Engineer: The binder covers a partly helical surface, with adjoining loops, near the C-terminus of an isochorismatase-like domain-containing protein from Bacillales.

The target sequence is: MNALLVLDPQIGILKKKDFSEELTIIRNVISDFKDRDQLVVLFQHIDSADKFPNSPLVEGSKGSKIFPEFIKLADYIVPKRTPSGFMNTELQNILQKSNVNHVFVVGFNTEYCCLFTSLGAFEKGYDVTFIEDATGTVNDEKTYEMPGLDIRDMVGSILNWSRVIEVLYYADYVEKYGHKRNR

The starting antibody Fv is: VH: EVQLVESGGGLVQPGGSLRLSCAASGFTIGDKFMHWVRQAPGKGLEWVASILASSGIYSYADSVKGRFTISADTSKNTAYLQMNSLRAEDTAVYYCARFPPRRPSPRDDDDDDDRSYWGQGTLVTVSS VL: DIQMTQSPSSLSASVGDRVTITCRASQSVSSAPAWYQQKPGKAPKLLIYSASNRQSGVPSRFSGSRSGTDFTLTISSLQPEDFATYYCQQRYLVPPTFGQGTKVEIK

Here is the predicted structure of the unmutated complex.
């Protein structure tokens, strides 16, 4: 069974940049998974007000809420307090209960929750597909003081050359895994 | 061996119609994106349309939307480009093609996903 | 739409010369671009994909690189069979777009 891991489509992240292209792809992948009766898991990153009082993702804030359109599309909503979707969450139990052996990763941010959760899934023995252009980040080259940095290309390159995580653009994902229409 | 063979080009008057065919061998056409790319005489390459038949996905260049229709017949392993309301600026060699994957395969065993294939092209001339 | 601005539009070179062709994207296209070679009356042939990965059977004198939105095709020692027109292509966003081409001619 396949599971789609949709990382942190939350108001506090999505308002910071125009993610319309990434969100269109994420909606298409969710639709494909639902059409194939495959598992869809959403994550909600929650920051403690004590540790991160100025975070847009503080527990209970408007920013911490999942963008409303995604809530009804999920089979599970998993709160998390680290970049890893596995650490101290129900994710592993959910995946085992549904006999999942292959996870697909989309969402936000590319170099944090998407990266960390992909590595976590690999370490736990899942096949992993990272859908690169279905990830986005609020960060840029200025965040890391690295002129010319393309965060999504860097993360995708590292994971792809590892030989243990599959990295695809959406068009290549659709070609390999996409839902086949009645013909 | 993978091959793509275009046919159906010819001379047509403005406002006329033609249907181009792209016969594929060595792979199943419905499971791969197929593209039409054109090249006007002495000009560069211009993408025209794409189809992934198994998933019902199509796209068109703005210059041809509403006039051209891409389709595929998986039983014949053939893609089609129906061109209506032809104009002089549609005069070109039309290629059907597969584009390479956006990420290289990490595996040593070669597969078709790492390759690009182009047909020989078929000439369409739109002239009074 | 993403524009791919290719330069130069043409160049003259001798056998053995080092040739460099550049392609600038109007916005980020990641490392997705490809390079094609086209000879008169023939279909384009893939040389480089994913910015720097040589297609099987392409000689090692061909290489590709990326610096931000600038992409470079290099021929380290030009051979007689390399006189052709070269195109870059992005497929990062729809519509896929090509550079206008660079014709490499005998000096």
């Amino acid at each position: 069974m396949n599971a789609l891991l949709v990382l942190d489509p939350q108001i506090g992240i999505l308002k910071k940049k125009d993610f319309s292209e990434e969100l269109t792809i994420i909606r298409n992948v969710i639709s494909d998974f639902k059409d194939r009766d495959q598992l869809v898991v959403l994550f909600q990153h929650i920051d403690s007000a004590d540790k991160f009082p100025n975070s847009p993702l503080v527990e209970g804030s408007k920013g911490s809420k999942i963008f409303p359109e995604f809530i009804k599309l999920a089979d599970y909503i998993v709160p998390k307090r680290t970049p890893s979707g596995f650490m101290n969450t129900e994710l592993q139990n959910i995946l085992q209960k549904s006999n999942v052996n292959h996870v697909f990763v989309v969402g936000f941010n590319t170099e944090y929750c998407c990266l960390f959760t992909s590595l976590g899934a690999f370490e736990k023995g899942y096949d992993v597909t990272f859908i690169e252009d279905a990830t986005g980040t609020v960060n840029d080259e200025k965040t890391y003081e690295m002129p010319g940095l393309d965060i999504r290309d860097m993360v995708g390159s590292i994971l792809n050359w590892s030989r243990v995580i599959e990295v695809l653009y959406y068009a290549d994902y659709v070609e390999k895994y996409g839902h086949k229409r009645n013909r | 061996e993978v091959q793509l063979v275009e046919s159906g080009g010819g001379l047509v008057q403005p406002g006329g119609s033609l249907r181009l065919s792209c016969a594929a061998s060595g792979f199943t056409i419905g499971d791969k994106f197929m593209h039409w790319v054109r090249q006007a005489p002495g000009k560069g390459l211009e993408w025209v349309a794409s189809i992934l038949a198994s998933s019902g996905i199509y796209s068109y260049a703005d210059s041809v939307k509403g006039r051209f229709t891409i389709s595929a017949d998986t039983s014949k392993n053939t893609a089609y480009l129906q061109m209506n309301s032809l104009r002089a600026e549609d005069t070109a060699v039309y290629y059907c093609a597969r584009f390479p994957p956006r990420r290289p395969s990490p595996r040593d065993d070669d597969d078709d996903d790492d390759r690009s294939y182009w047909g020989q092209g078929t000439l369409v001339t739109v002239s009074s | 739409d993403i524009q791919m601005t290719q330069s130069p539009s043409s160049l003259s070179a001798s056998v053995g010369d080092r040739v460099t062709i550049t392609c600038r994207a109007s916005q980020s296209v990641s490392s997705a671009p490809a390079w094609y070679q086209q000879k008169p009356g023939k279909a384009p042939k893939l040389l480089i994909y994913s910015a720097s990965n040589r297609q099987s059977g392409v000689p090692s004198r061909f290489s590709g690189s990326r610096s931000g939105t600038d992409f470079t095709l290099t021929i380290s020692s030009l051979q007689p069979e390399d006189f052709a027109t070269y195109y870059c292509q992005q497929r990062y966003l729809v519509p896929p777009t090509f550079g206008q081409g660079t014709k490499v001619e005998i000096k």

Numbering is sequential along each chain, and the best design so far serves as the template. What holds the starting complex together?

Analyst: All structures and binding outcomes here are predicted by a model, not measured. VH CDR-H1 and CDR-H2 cover target Ala171, Val174 and Glu175. In CDR-H3, Arg103 forms salt bridges with target Glu132 and Asp153, while VL lies by target Asp150, Asp153 and Tyr169.

Engineer: What does the first trial, VH Arg107Asp with VL Ser30Leu, give?

Analyst: A poorer predicted binder. Asp107 in CDR-H3 gains a salt bridge to target Arg163, but Leu30 in CDR-L1 trades serine's hydrogen bonds to target Asp153 and Tyr169 for packing against Asp133 and Tyr169. The binder also repositions, so the cause is uncertain.

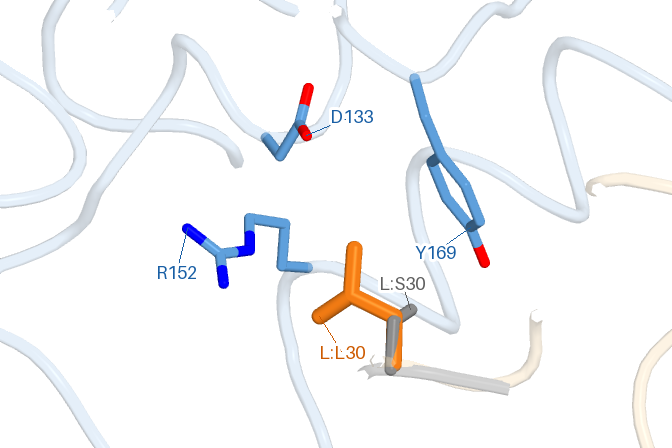
VL Ser30Leu by target Asp133 and Tyr169, earlier binder overlaid, with old side chains gray, new ones orange and target residues blue. The close-ups each come from a single predicted structure, whose polar contacts are dashed; the description keeps to bonds found in a majority of the models.

Engineer: And VH Ala53Leu with VL Ser31Tyr?

Analyst: That is a far poorer predicted binder. Neither new side chain finds a lasting partner, and VL position 31 loses its hydrogen bond to target Asp153. A small hydroxyl group may suit that spot better.

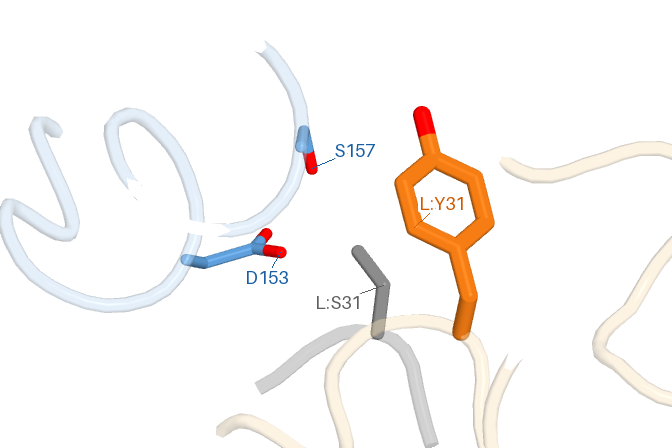
VL Ser31Tyr with target Asp153 and Ser157.

Engineer: What about VH Pro101Arg and Arg103Leu, both in CDR-H3?

Analyst: The variant is a far poorer predicted binder, with no reliable placement. Pro101 only grazed target Asp172, but Arg103 paired with Glu132 and Asp153, which leucine cannot do. Either mutation could be responsible.

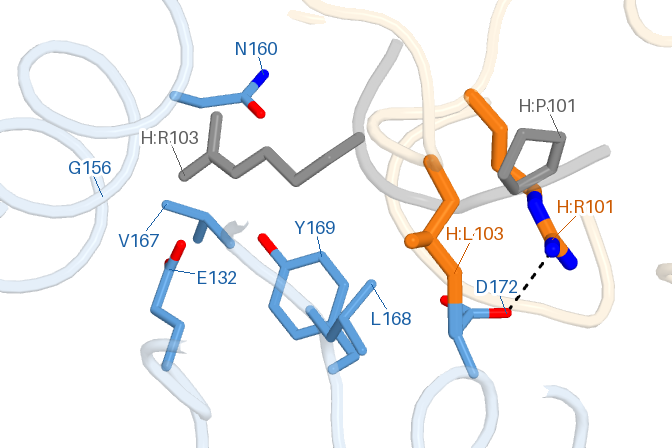
VH Arg103Leu and Pro101Arg with target Glu132, Tyr169 and Asp172.

Engineer: How do VH Gly30Tyr and Phe33Trp in CDR-H1 fare?

Analyst: They make a better predicted binder, which becomes the template. Where glycine made no lasting contact, Tyr30 lies against target Lys180 and Arg183 and hydrogen-bonds to the Arg181 backbone. Trp33 keeps phenylalanine's contacts and, having a ring NH, adds a hydrogen bond to the target Ala171 backbone. Both may contribute.

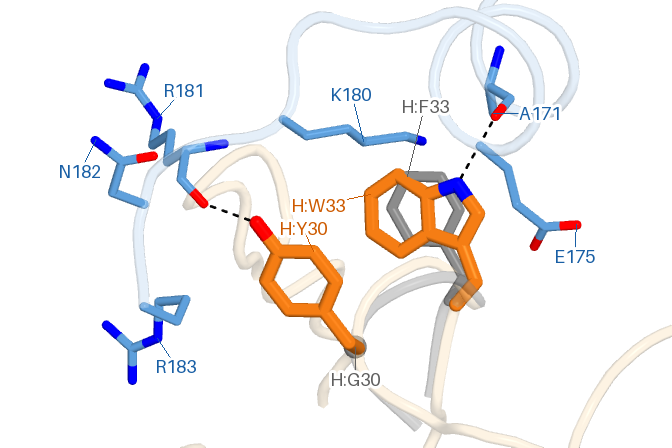
VH Phe33Trp and Gly30Tyr with target Ala171, Glu175, Lys180 and Arg183.

Engineer: What comes of VH Asp109Ile with VL Ser30Leu?

Analyst: A far poorer predicted binder. VH position 109 stays off the target, while VL Leu30 again gives up serine's hydrogen bonds. The binder moves, and VH Tyr30 loses its contacts with target Arg181 and Arg183.

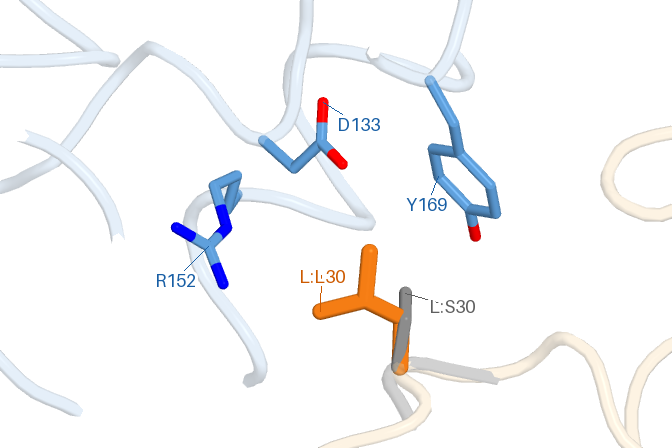
VL Ser30Leu with target Asp133, Arg152 and Tyr169, earlier binder overlaid.

Engineer: And VH Gly56Met, Ile57Trp and Arg102Tyr?

Analyst: This is a far poorer predicted binder, which the model cannot dock with confidence. Tyrosine cannot keep Arg102's salt bridge to target Asp172, and the added bulk may crowd CDR-H2, which only brushed target Val174 and Arg181 at these positions.

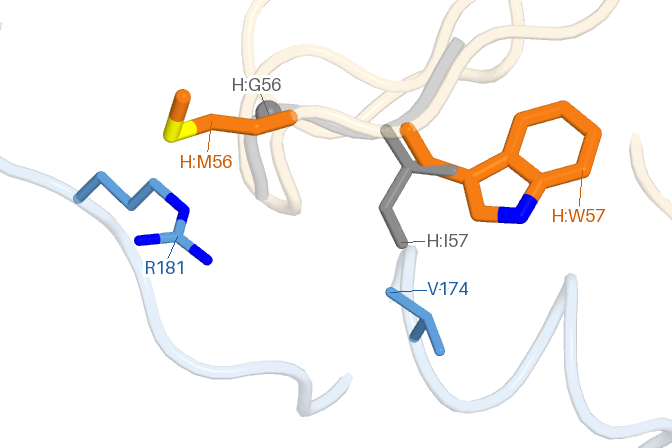
VH Ile57Trp and Gly56Met, overlaid on the earlier pose, with target Val174 and Arg181.

Engineer: What happens with VH Ser55Tyr, VH Arg107Asp and VL Tyr92Leu?

Analyst: The result is a better predicted binder and the new template. Tyr55 spreads across target Asp32, Val174, Gly178 and His179, where serine made only slight contact. Asp107 replaces a like charge beside target Arg163 with a salt bridge. Leu92 in CDR-L3 keeps its contact with target Tyr169 but loses a hydrogen bond to Arg152. The binder also resettles, and no single mutation can take the credit.

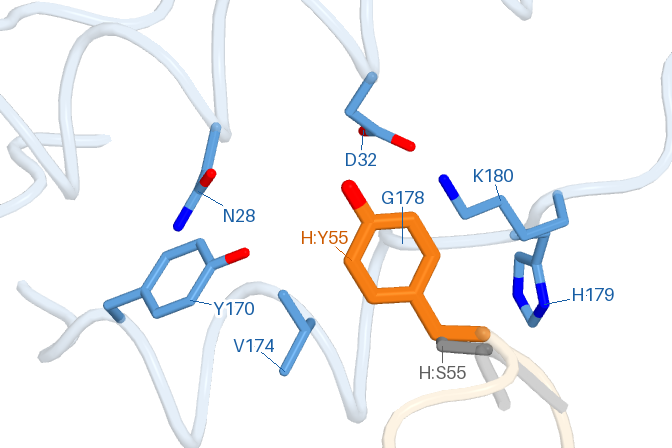
VH Ser55Tyr with target Asp32, Val174, Gly178 and His179.

Engineer: How about VH Pro101Ser, VH Pro104Val and VL Ser30Leu?

Analyst: They yield a poorer predicted binder. Ser101 loses the packing that proline now has against target Ala171, Asp172 and Glu175. Val104 adds a backbone hydrogen bond to target Trp161, and Leu30 meets Glu132, Arg152 and Tyr169. Removing the prolines may loosen CDR-H3 enough to outweigh those gains.

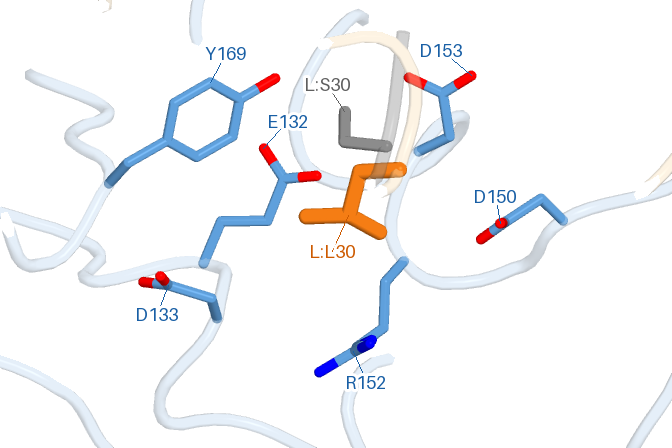
VL Ser30Leu with target Glu132, Arg152 and Tyr169, earlier binder overlaid.

Engineer: And VH Pro101Arg with VL Ser30Ala and Leu93Gly?

Analyst: Here the design is a far poorer predicted binder, with no trustworthy pose. Arginine may not fit proline's place against the target helix, and glycine removes the side chain that touched target Tyr169. VL Ser30 had little contact to lose.

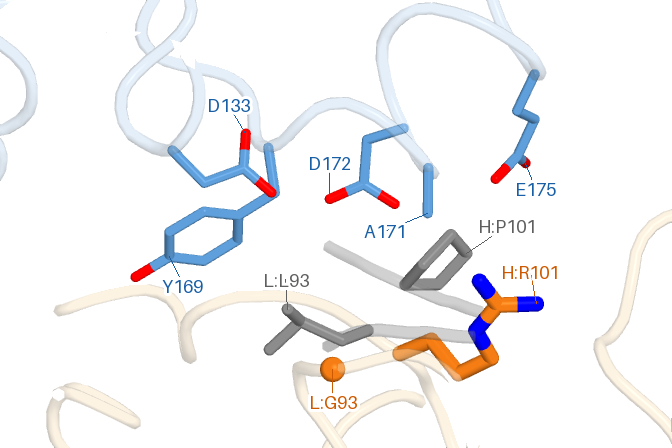
VH Pro101Arg and VL Leu93Gly with target Tyr169, Ala171, Asp172 and Glu175.

Engineer: What do VH Asp31Ile, Trp33Thr and Asp107Gly produce?

Analyst: A far poorer predicted binder, in an altered position. Thr33 hydrogen-bonds to target Glu175 but lacks tryptophan's broad contact with Ala171, Val174 and Glu175. Gly107 forfeits the salt bridge to target Arg163. Both losses probably matter, whereas position 31 stays marginal.

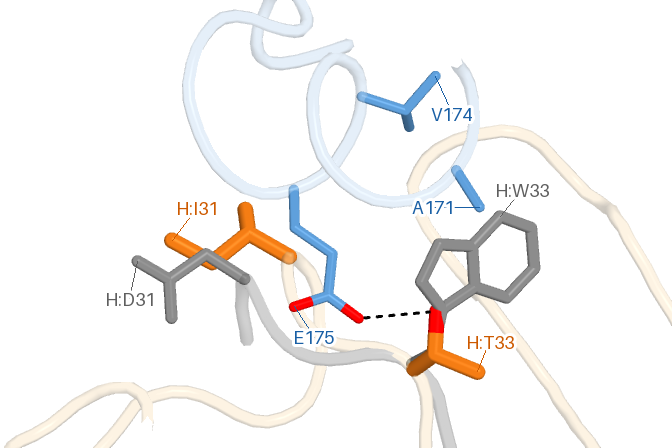
VH Trp33Thr and Asp31Ile with target Ala171, Val174 and Glu175.

Engineer: And the trial of VH Ala53Pro with VL Ser30Leu?

Analyst: It is a poorer predicted binder. Pro53, like alanine, stays clear of the target. Leu30 gains contact with target Glu132, Asp133, Arg152 and Tyr169, yet VH Leu52 loses Glu175 and VH Ile57 loses Val174. Every variant carrying VL Leu30 has fallen behind, perhaps because its neighbours are mostly charged, though it has never been tested alone.

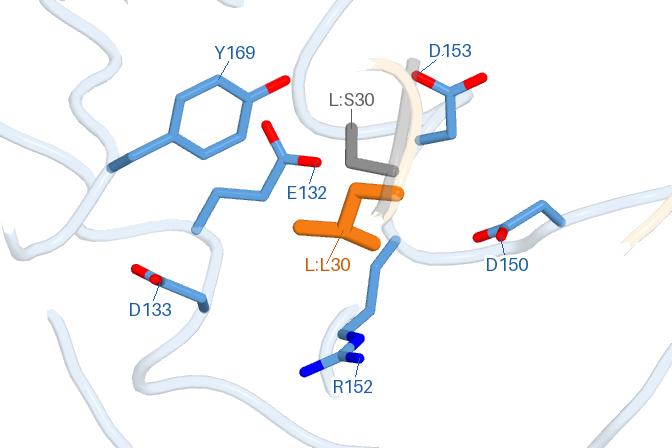
VL Ser30Leu with target Glu132, Asp133, Arg152 and Tyr169, earlier binder overlaid.

Engineer: What about VH Tyr55Arg, VH Pro106Thr and VL Leu93Val?

Analyst: These give a far poorer predicted binder whose placement is uncertain. All the replaced residues lay against the target: Tyr55 around Val174, Pro106 against Trp161 and Leu93 against Tyr169. Disturbing those fits together may be too much.

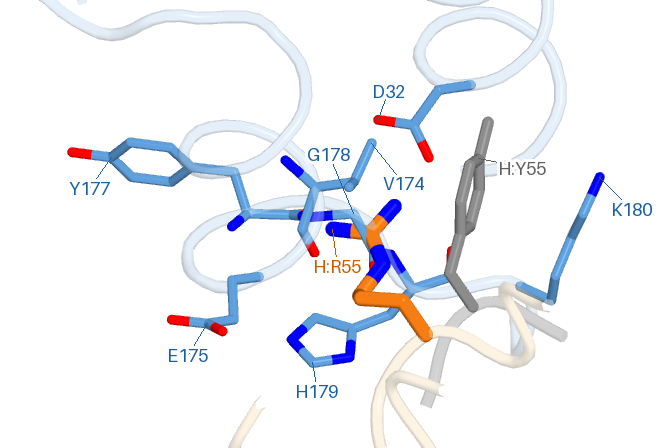
VH Tyr55Arg, overlaid on the earlier pose, with target Asp32, Val174 and His179.

Engineer: How does VH Leu52Tyr with VL Gln27Lys do?

Analyst: It makes a far poorer predicted binder. Tyr52 keeps leucine's contacts and adds a hydrogen bond to the target Val174 backbone, and Lys27 gains a salt bridge to target Glu21. VH Ile57 loses Val174, among other changes, but the contacts do not readily explain so large a drop.

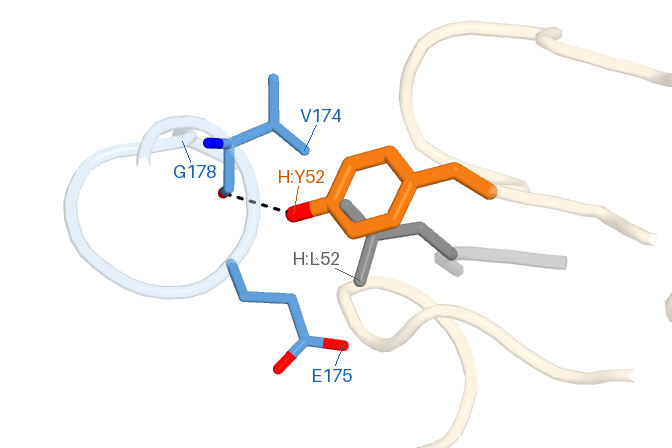
VH Leu52Tyr with target Val174, Glu175 and Gly178.

Engineer: And VH Leu52Tyr paired with VH Tyr30Phe?

Analyst: That too is a far poorer predicted binder. Phe30 reaches target Lys180 and Arg183, where tyrosine now only skims Arg181. Tyr52 repeats its hydrogen bond, and Ile57 again loses target Val174. The shared mutation suggests that tyrosine is too bulky at position 52.

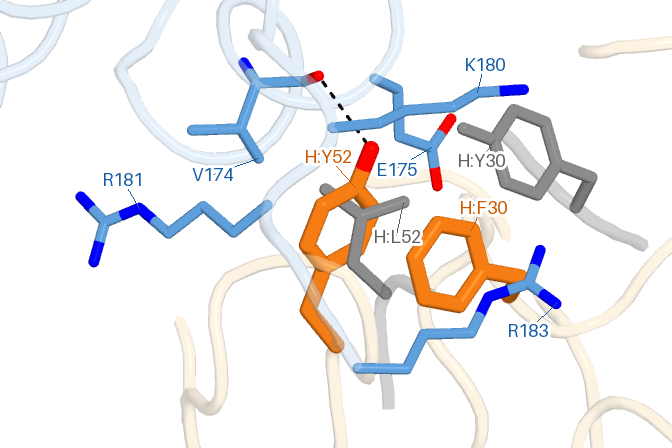
VH Leu52Tyr and Tyr30Phe with target Val174, Glu175, Lys180 and Arg183.

Engineer: What follows from VH Ser105Pro and Asp107Pro?

Analyst: A poorer predicted binder. Pro105 loses serine's faint contact with target Asn160, and Pro107 touches target Arg163 without the salt bridge. VH Pro101 also parts from target Ala171 and Asp172, so both charge and loop shape may be involved.

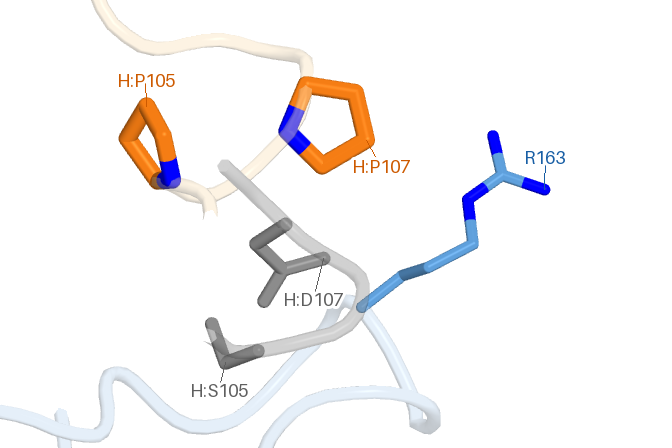
VH Asp107Pro and Ser105Pro with target Arg163, earlier binder overlaid.

Engineer: And VH Tyr30Gln with Tyr55Gln?

Analyst: The variant is a poorer predicted binder. Gln30 finds no stable partner. Gln55 touches target Gly178 and hydrogen-bonds to the His179 backbone, but loses Asp32 and Val174, suggesting that the ring's breadth is useful.

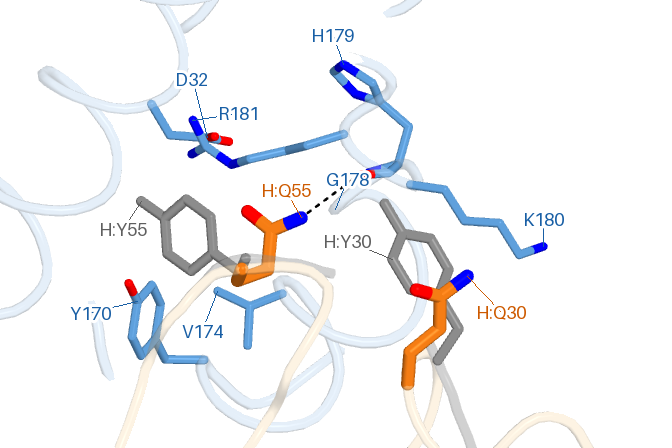
VH Tyr55Gln and Tyr30Gln with target Asp32, Val174, Gly178 and His179.

Engineer: Which design is best overall?

Analyst: The template carrying VH Gly30Tyr, Phe33Trp, Ser55Tyr and Arg107Asp with VL Tyr92Leu. It is a far better predicted binder than the start, with a confidently modelled interface.

Its sequence is: VH: EVQLVESGGGLVQPGGSLRLSCAASGFTIYDKWMHWVRQAPGKGLEWVASILASYGIYSYADSVKGRFTISADTSKNTAYLQMNSLRAEDTAVYYCARFPPRRPSPDDDDDDDDRSYWGQGTLVTVSS VL: DIQMTQSPSSLSASVGDRVTITCRASQSVSSAPAWYQQKPGKAPKLLIYSASNRQSGVPSRFSGSRSGTDFTLTISSLQPEDFATYYCQQRLLVPPTFGQGTKVEIK

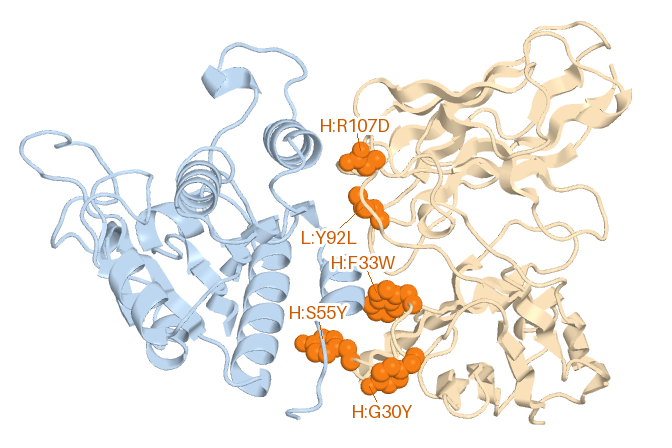
The final complex, with the target pale blue, the binder pale orange and side chains changed from the start as orange spheres.

Engineer: What does this target want from a binder?

Analyst: The predictions favor broad packing along the target helix bearing Ala171, Val174 and Glu175, from VH Trp33, Tyr55, Leu52 and Pro101. They also favor matched charges, with VH Arg103 facing target Glu132 and Asp153, and VH Asp107 facing Arg163. Leucines at VL 92 and 93 suit target Tyr169.

They lean against tyrosine at VH 52, arginine at VH 101, larger side chains at VL 30 and 31, and giving up the rings at VH 33 and 55. Since mutations always came in groups, these preferences are inferences, and extra contacts alone do not ensure a better predicted binder.